A minibinder on a helical patch of MsrA

The surface this binder covers is a short helical stretch near the C-terminus of its target, together with adjoining loop residues. The target is peptide methionine sulfoxide reductase MsrA from Alphaproteobacteria, an enzyme that repairs oxidized methionine, and the binder is a helical miniprotein of 63 residues. All structures and effects described here come from a predictive model, and real binding may differ.

Target sequence: MKYLLIILLLNAPQADVVKANKKLDYAILAGGCFWCVEADFEKLNGVKEAISGYTGGDMNYPTYRNHGKHIEAVKVYFDPKVISYTEILNNYWYNIDPTDSGGQFCDRGNSYKAAIFANNDQLTTARISKEYISKNKPFKSPITVPILKSKKFWVAEEYHQDYYKKNPIRYNYYRKGCRRDAVLRRLWK

Starting binder sequence: FRFLEGMPPKALYRFQVKMLRYMRKKGLITEKQYREVLRKLREKYRSGKISAKDLMDIIAMIP

Computed backbone of the complex, before any changes:
């Protein structure tokens, strides 16, 4: 019984994973500091890569120190056979404070606002996701996160990519000091 | 670390010690490193020179 089950698992799944790693879908999501948003999504099964960047503004070649009205966001690449865009958004809602229109946690201002940047194929699904969470939240305050039409995504400086892996001490100091996880536990109960 | 701006020296010291204890608990620093950083933070506080940058600057300097 046990030995037969192991043989079946080895035969079936391996045939489907032929290294053909074809088409990834993507989502563009802003939830405050992109170090934290990147870390949260890279841990999900079916997410292949999460890239920190700037979007939503008009400035060309934005940088961390000078990006105009761009917002810190993450471009999340995922395998739609493993995780859906709806499931990506479900995880997004529980990892942000969707009642905060002025930033996220300790980070204030336009650069740190929450937003969903949706392309034409994603708009209807994003609206449905927002309606669902609005009806099923454990708090009274309204969801203020806008659904915006996607614009050019500008990849952030390499220093910022995978920051939680490269700089675990500074990352954990920032995330804990900002009280991100503590606020989320209280909000989402 | 803008959220530390305007914090009084005593509160800033207490916050940085709390964060240092957290880093030890998470295994991000060794017990030897913890004791050395704590000693240097105390020196900064007692001299009246503690700043929001001290914890991370001191950690960067220890072996």
């Amino acid at each position: 019984m046990k030995y037969l089950l192991i043989i079946l698992l080895l035969n079936a799944p391996q045939a489907d994973v032929v290294k053909a790693n074809k088409k990834l879908d993507y989502a563009i999501l802003a939830g405050g500091c992109f170090w934290c948003v990147e870390a949260d999504f890279e841990k999900l099964n079916g997410v292949k890569e999460a890239i920190s960047g700037y979007t939503g503004g008009d400035m060309n070649y934005p940088t961390y120190r000078n990006h105009g009205k761009h917002i810190e966001a993450v471009k999340v690449y995922f395998d739609p056979k493993v995780i859906s865009y709806t499931e990506i958004l479900n995880n997004y809602w529980y990892n942000i404070d969707p009642t905060d229109s002025g930033g996220q946690f300790c980070d204030r201002g336009n650069s740190y606002k929450a937003a969903i940047f949706a392309n034409n194929d994603q708009l209807t699904t994003a609206r449905i996701s927002k309606e669902y969470i609005s009806k099923n939240k454990p708090f009274k305050s309204p969801i203020t996160v806008p659904i915006l039409k996607s614009k050019k995504f500008w990849v952030a400086e390499e220093y910022h990519q995978d920051y939680y892996k490269k700089n675990p001490i500074r990352y954990n100091y920032y995330r804990k000091g900002c009280r991100r996880d503590a606020v989320l536990r209280r909000l989402w109960k | 670390f803008r959220f530390l701006e305007g914090m009084p020296p005593k509160a800033l010291y207490r916050f940085q010690v709390k964060m240092l204890r957290y880093m030890r608990k998470k295994g991000l620093i060794t017990e030897k490193q913890y004791r050395e950083v704590l000693r240097k933070l105390r020196e900064k506080y007692r001299s009246g020179k503690i700043s929001a940058k001290d914890l991370m600057d001191i950690i960067a300097m220890i072996p």

On the target, the helical stretch presents Pro168, Ile169, Arg170, Asn172, Tyr173, Tyr174, Lys176, Gly177 and Cys178, with Cys106 and Arg179 in loops nearby. The binder meets it with Phe1 and Phe3 in its N-terminal loop, with Phe15, Met19, Tyr22, Met23 and Lys26 on its first helix, with Leu28 in the following loop, and with Leu55, Met56 and Ile59 on its third helix. Each variant is made from the running best, initially this starting design, and compared with it.

For the K26I variant, we'd expect binding to be on par with the running best's. The binder's Lys26 donates a hydrogen bond to the target's Asn172, whereas isoleucine simply packs against that residue. An exposed hydrogen bond competes with water and is often worth little, which may be why a nonpolar contact can stand in for it. The substitution is not kept.

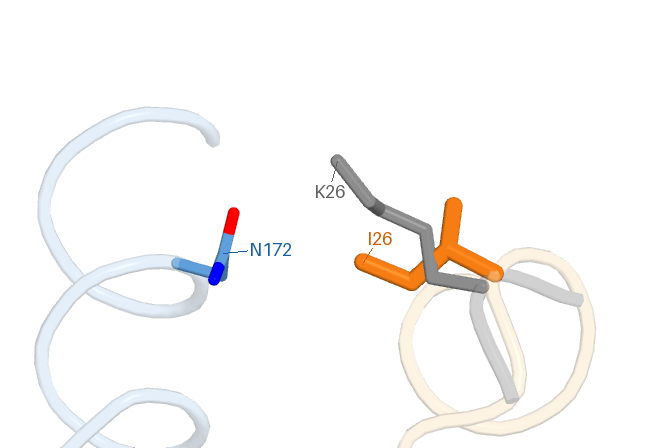
K26I beside Asn172, with the old side chain in gray, the new one in orange and the target's residue in blue. Each close-up shows one of several predicted models, with close polar atoms joined by dashes; the text counts only contacts that most of the models share.

F3H together with F15L is likely a setback. In the running best, the binder's Phe3 lies against the target's Cys106 and Gly177, and Phe15 against Tyr173 and Gly177. The variant cannot be placed on the target with confidence. Glycine leaves the backbone exposed for a flat ring to cover, and a more polar histidine or a smaller leucine may do this less well, although the two effects cannot be separated.

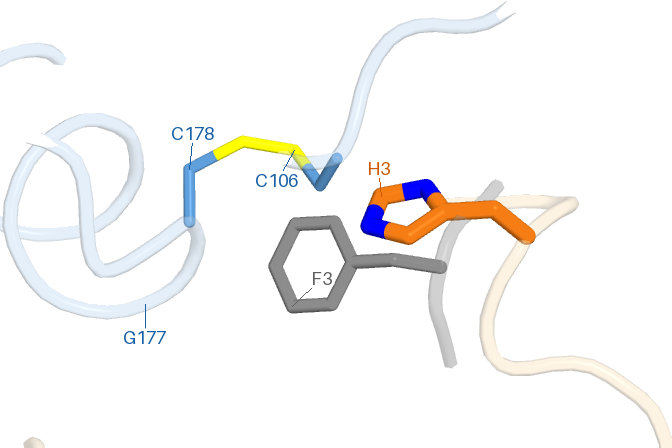
F3H near the target's Cys106, Gly177 and Cys178, with the variant laid onto the earlier design's pose.

Consider F3M with M23W, a pair that tends to worsen predicted binding. Again no reliable arrangement emerges. A flexible chain replaces the ring that covers the target's Cys106 and Gly177, while a bulky indole replaces the binder's Met23, which rests on Ile169 and Tyr173. Lost ring packing or crowding could each be responsible, and the starting design remains the running best.

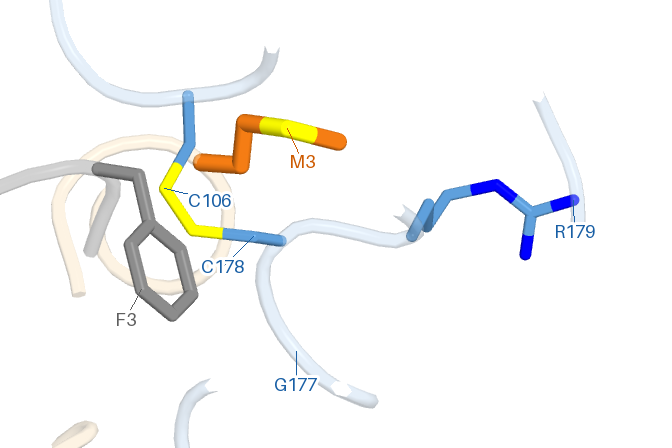
F3M with the target's Cys106, Gly177, Cys178 and Arg179.

For the variant combining M23L and M56L, we'd expect binding to be far stronger than the running best's. Both binder methionines touch the target's Ile169 and Tyr173, and Met56 also reaches Arg170. The leucines divide this surface between them, with Leu23 on Ile169 and Leu56 on Arg170 and Tyr173, and the binder's Tyr22 gains a contact with Asn172. Leucine is about as large as methionine but has fewer rotatable bonds, so it plausibly fills the space with less loss of freedom. Neither substitution can be credited alone, and both are carried forward in the new running best.

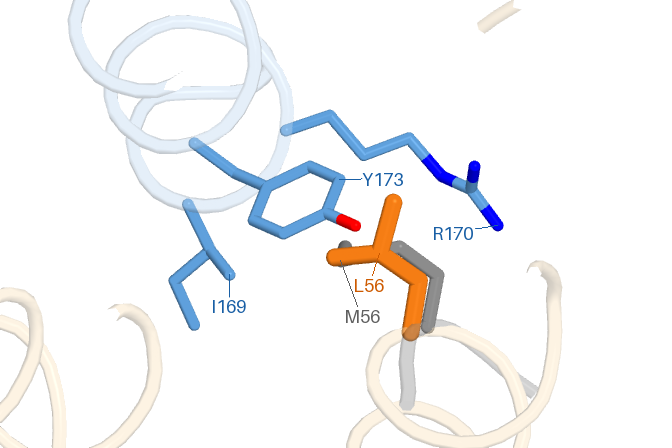
M56L with the target's Ile169, Arg170 and Tyr173.

Y22D is likely a major setback. The binder's Tyr22 packs against the target's Asn172 and Lys176, and with aspartate there the model finds no convincing complex. A negative charge near a lysine might look attractive, but much of a lysine side chain is hydrocarbon. The broad ring probably covers it in a way that a short carboxylate cannot.

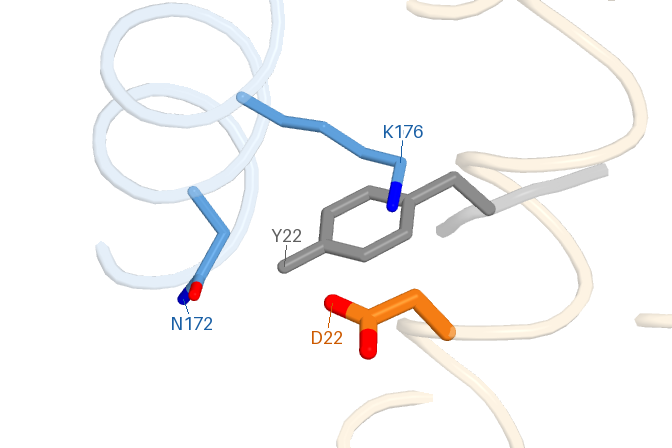
Y22D with the target's Asn172 and Lys176.

Consider L28K, which tends to worsen predicted binding sharply. In the running best, the binder's loop residue Leu28 sits against the target's Pro168, Ile169 and Asn172, and the lysine variant has no dependable placement. Proline and isoleucine offer a charged group no compensation for the water it must shed, so this end of the patch appears to call for a nonpolar partner.

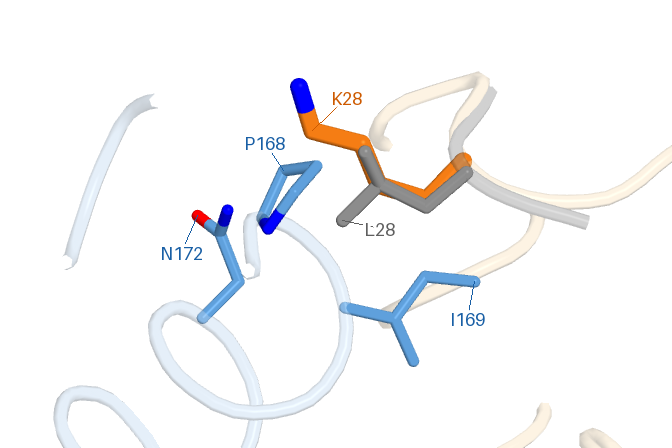
L28K with the target's Pro168, Ile169 and Asn172.

For the variant combining Y22D and L23F, we'd expect binding to be weaker than the running best's. Asp22 makes no lasting contact where tyrosine covers the target's Asn172 and Lys176, while Phe23 packs on Ile169 as leucine does. The binder's Met19 loses Gly177 and its Leu28 loses Asn172. Meanwhile, its Phe3 picks up Tyr174 and Cys178, and its Leu4 reaches Tyr173. These new N-terminal contacts may explain why the loss is smaller than with Y22D alone, but the pair is not kept.

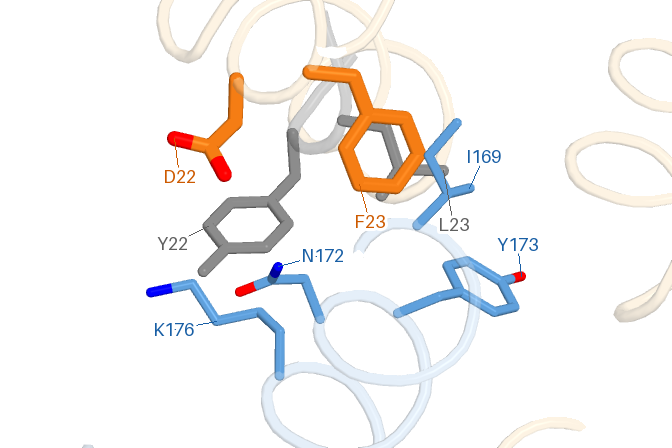
L23F and Y22D with the target's Ile169, Asn172, Tyr173 and Lys176.

K18R is likely a wash. Neither lysine nor arginine at this position on the binder's first helix holds a steady contact with the target. The substitution preserves the positive charge and seems to give the interface nothing new, so Lys18 stays.

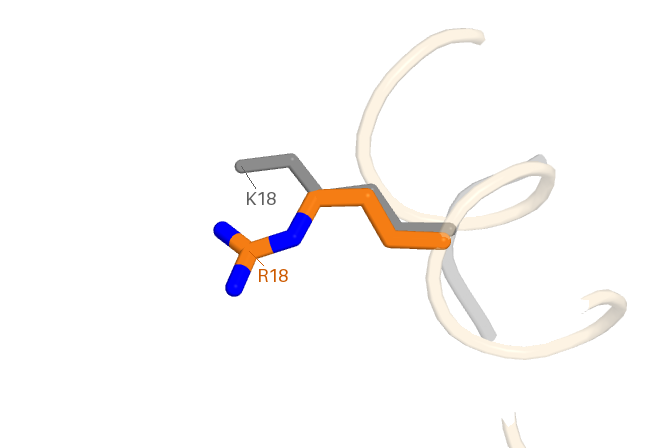
K18R, with no target residue close enough to be drawn.

Consider L56F, which tends to weaken modelled binding greatly. The binder's Leu56 fits against the target's Arg170 and Tyr173, whereas the phenylalanine variant yields no trustworthy binding arrangement. Aromatic rings often pair well with arginine and tyrosine, but only when there is room to adopt the right geometry. Here the larger, rigid ring probably lacks that room.

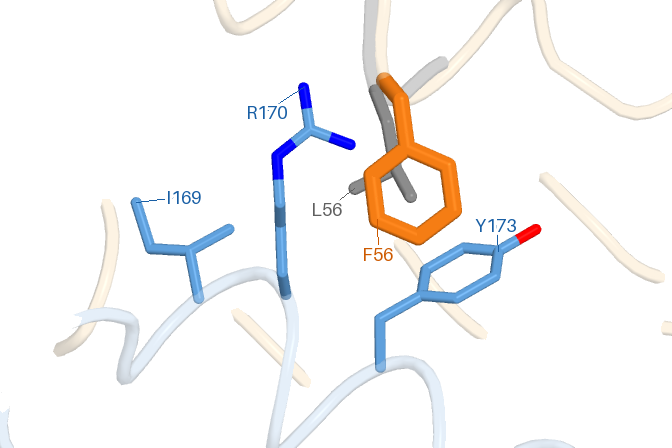
L56F with the target's Ile169, Arg170 and Tyr173.

For the L23F variant, we'd expect binding to be far weaker than the running best's. The binder's Leu23 packs on the target's Ile169, and with phenylalanine as the only change the complex becomes uncertain. Yet the same ring does reach Ile169 when accompanied by Y22D, and that pair fares less badly than either substitution alone. One reading is that the ring crowds the interface unless its neighbor shrinks, though the contacts do not establish this.

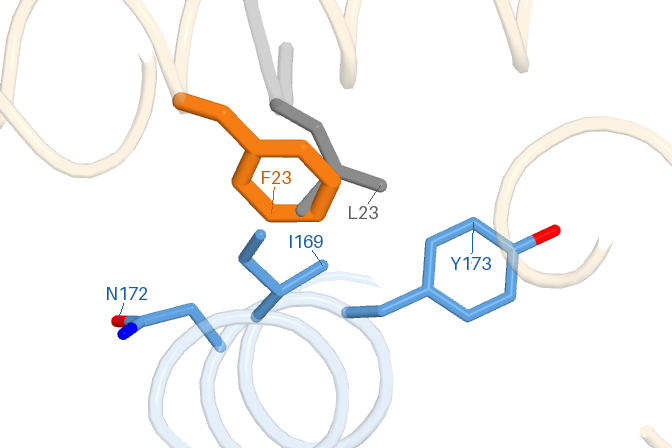
L23F with the target's Ile169, Asn172 and Tyr173.

Q16E is likely an improvement. Gln16, on the binder's first helix, only grazes the target's Tyr173, whereas glutamate both packs against it and forms a hydrogen bond with it. A carboxylate is a stronger acceptor than an amide and well suited to a tyrosine hydroxyl, which probably accounts for the gain. The binder's Lys53 also comes close to the target's Arg170, a pairing of like charges that does not cancel the predicted benefit. Glu16 joins the two leucines in the new running best.

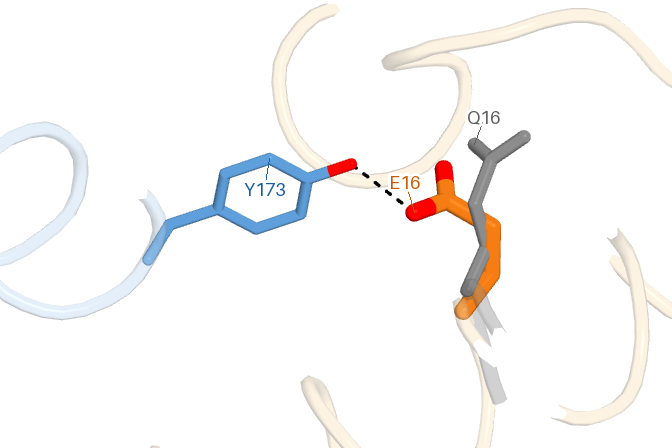
Q16E with the target's Tyr173.

Consider M19W with K53M, a pair that tends to worsen predicted binding severely. The binder's Met19 lies across the target's Tyr173, Lys176 and Gly177, and Lys53 is the loop residue near Arg170. The variant finds no settled position on the target. Removing a repulsive charge should help in principle, so an oversized tryptophan in the middle of the interface is the more natural suspect, but neither substitution is tested alone.

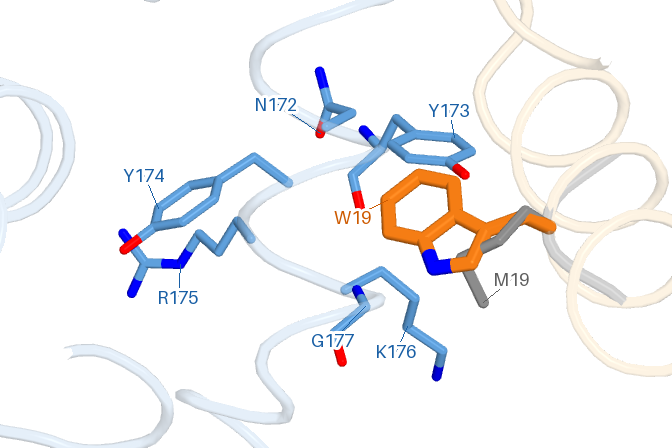
M19W near the target's Asn172, Tyr173, Tyr174, Arg175, Lys176 and Gly177, with the variant laid onto the earlier design's pose.

For the L56A variant, we'd expect binding to be much weaker than the running best's. Where leucine packs on the target's Arg170 and Tyr173, alanine only brushes Arg170, and the binder shifts. Its Glu16 stops packing on Tyr173, its Leu28 leaves Pro168, and its Lys53 moves away from Arg170. Taken with L56F, this suggests that position 56 needs a side chain of intermediate size, one that helps seat the rest of the binder.

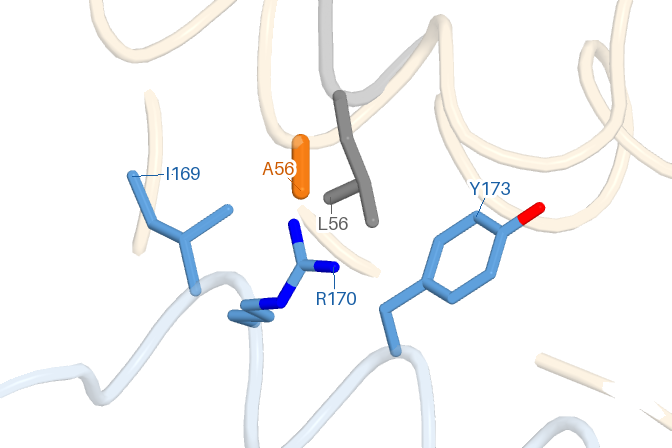
L56A with the target's Ile169, Arg170 and Tyr173.

E16Y together with Y22S is likely a large step backward. The pair removes the binder's carboxylate that bonds to the target's Tyr173 and the ring that covers Asn172 and Lys176, and no credible complex is predicted. The result agrees with the earlier single substitutions at both positions, but it does not show which loss matters more.

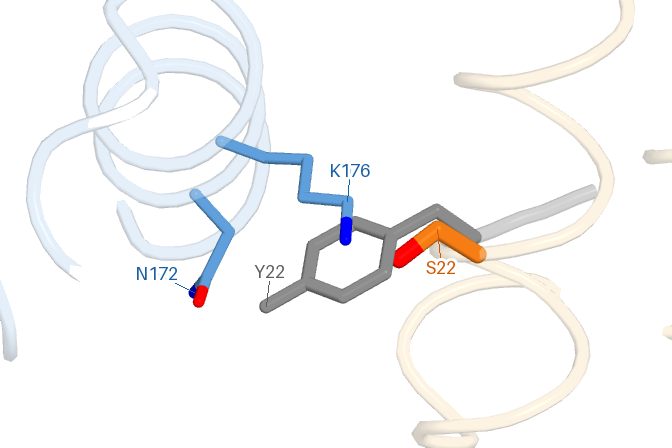
Y22S near the target's Asn172 and Lys176, with the variant laid onto the earlier design's pose.

Consider F15Y with L56M, a pair that tends to lower predicted affinity. Tyr15 makes only marginal contact with the target's Tyr173 and Gly177, on which phenylalanine packs. The restored Met56 keeps Arg170 and Tyr173 and adds Ile169. Elsewhere the binder's Phe1 reaches Gly177, but its Phe3 comes away from Cys106 and Gly177, and its Glu16 loses the hydrogen bond to Tyr173. The added hydroxyl may unsettle the packing around Gly177, or methionine may seat the binder differently. The running best is unchanged.

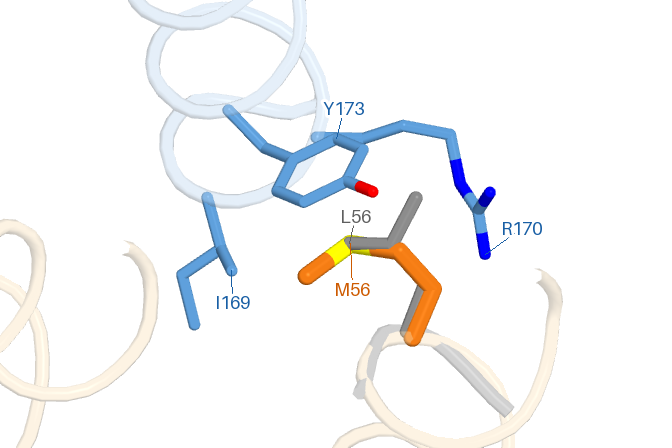
L56M with the target's Ile169, Arg170 and Tyr173.

For the variant combining L56I and I59Q, we'd expect binding to be far weaker than the running best's. On the binder's third helix, Leu56 meets the target's Arg170 and Tyr173, and Ile59 meets Ile169. With both replaced, the model cannot dock the binder reliably. Isoleucine branches closer to the backbone than leucine, and glutamine brings a polar amide to a nonpolar contact, so either could spoil the fit.

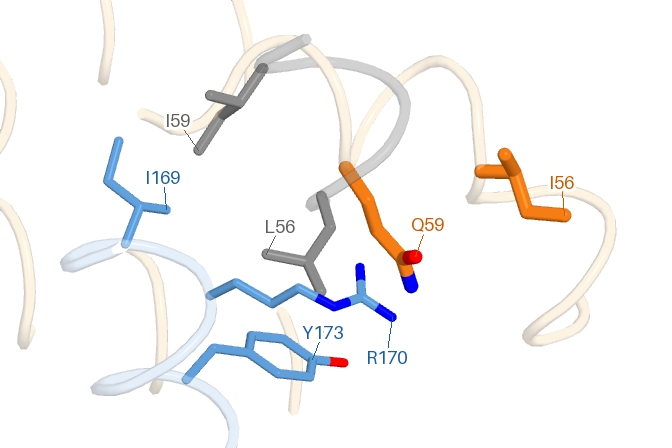
L56I and I59Q near the target's Ile169, Arg170 and Tyr173, with the variant laid onto the earlier design's pose.

F15N together with L23I is likely a serious setback. The binder's Phe15 and Leu23 normally rest on the target's Tyr173 and Gly177 and on Ile169, respectively. The variant binds in a different pose in the model, with Asn15 hydrogen bonded to the target's Asn136 and Ile23 against Ile128. These contacts lie outside the original patch and probably reflect the loss of the original fit, for which neither substitution can be blamed alone.

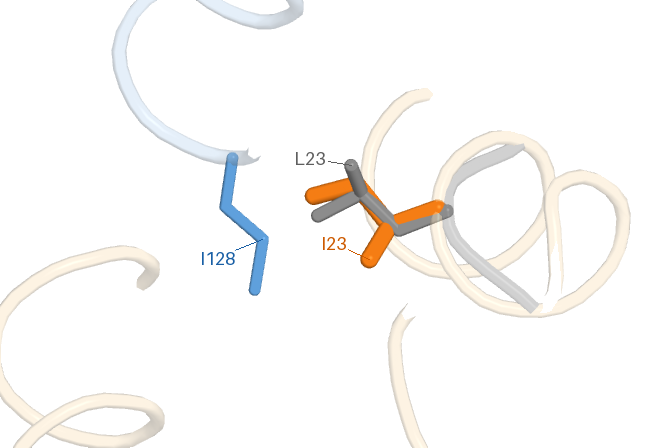
L23I near the target's Ile128, with the old binder laid onto the new pose.

The best design overall carries Q16E, M23L and M56L. It is predicted to bind far better than the starting design, and its interface is modelled with confidence.

Final binder sequence: FRFLEGMPPKALYRFEVKMLRYLRKKGLITEKQYREVLRKLREKYRSGKISAKDLLDIIAMIP

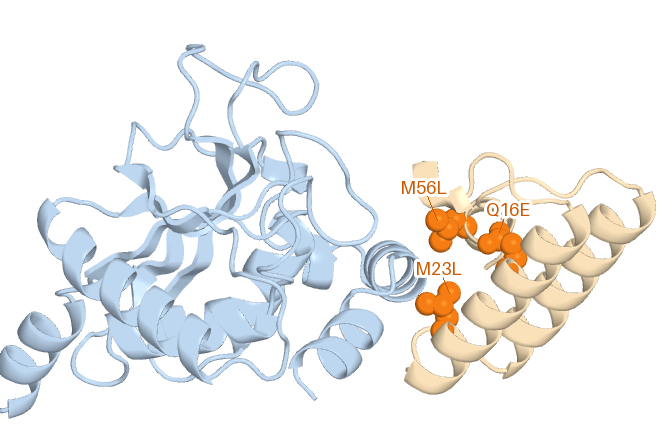
The final complex, with the target in pale blue, the binder in pale orange and the side chains that differ from the start as orange spheres.

The predictions favor a mostly nonpolar binding face centered on the target's Tyr173. The binder surrounds that residue with Phe1, Phe15, Met19, Leu55 and Leu56, and adds a hydrogen bond from Glu16. Toward the target's Pro168 and Ile169, the preferred side chains are aliphatic, as in Leu23, Leu28 and Ile59. An aromatic ring at binder position 22 suits the target's Asn172 and Lys176. Phenylalanines at positions 3 and 15 appear to suit the surface around Gly177, although they are only ever replaced alongside other residues.

The predictions argue against phenylalanine at binder positions 23 and 56, alanine at 56, a short polar residue at 22 and lysine at 28. They are indifferent to isoleucine at 26 and arginine at 18. The binder's Lys18 and Lys53 remain near the target's Arg179 and Arg170 in the final model, and whether relieving those like charges would help is unresolved. Above all, the predictions favor medium-sized nonpolar side chains that fit closely around the target's Ile169 and Tyr173, supported by a carboxylate placed to bond with that tyrosine.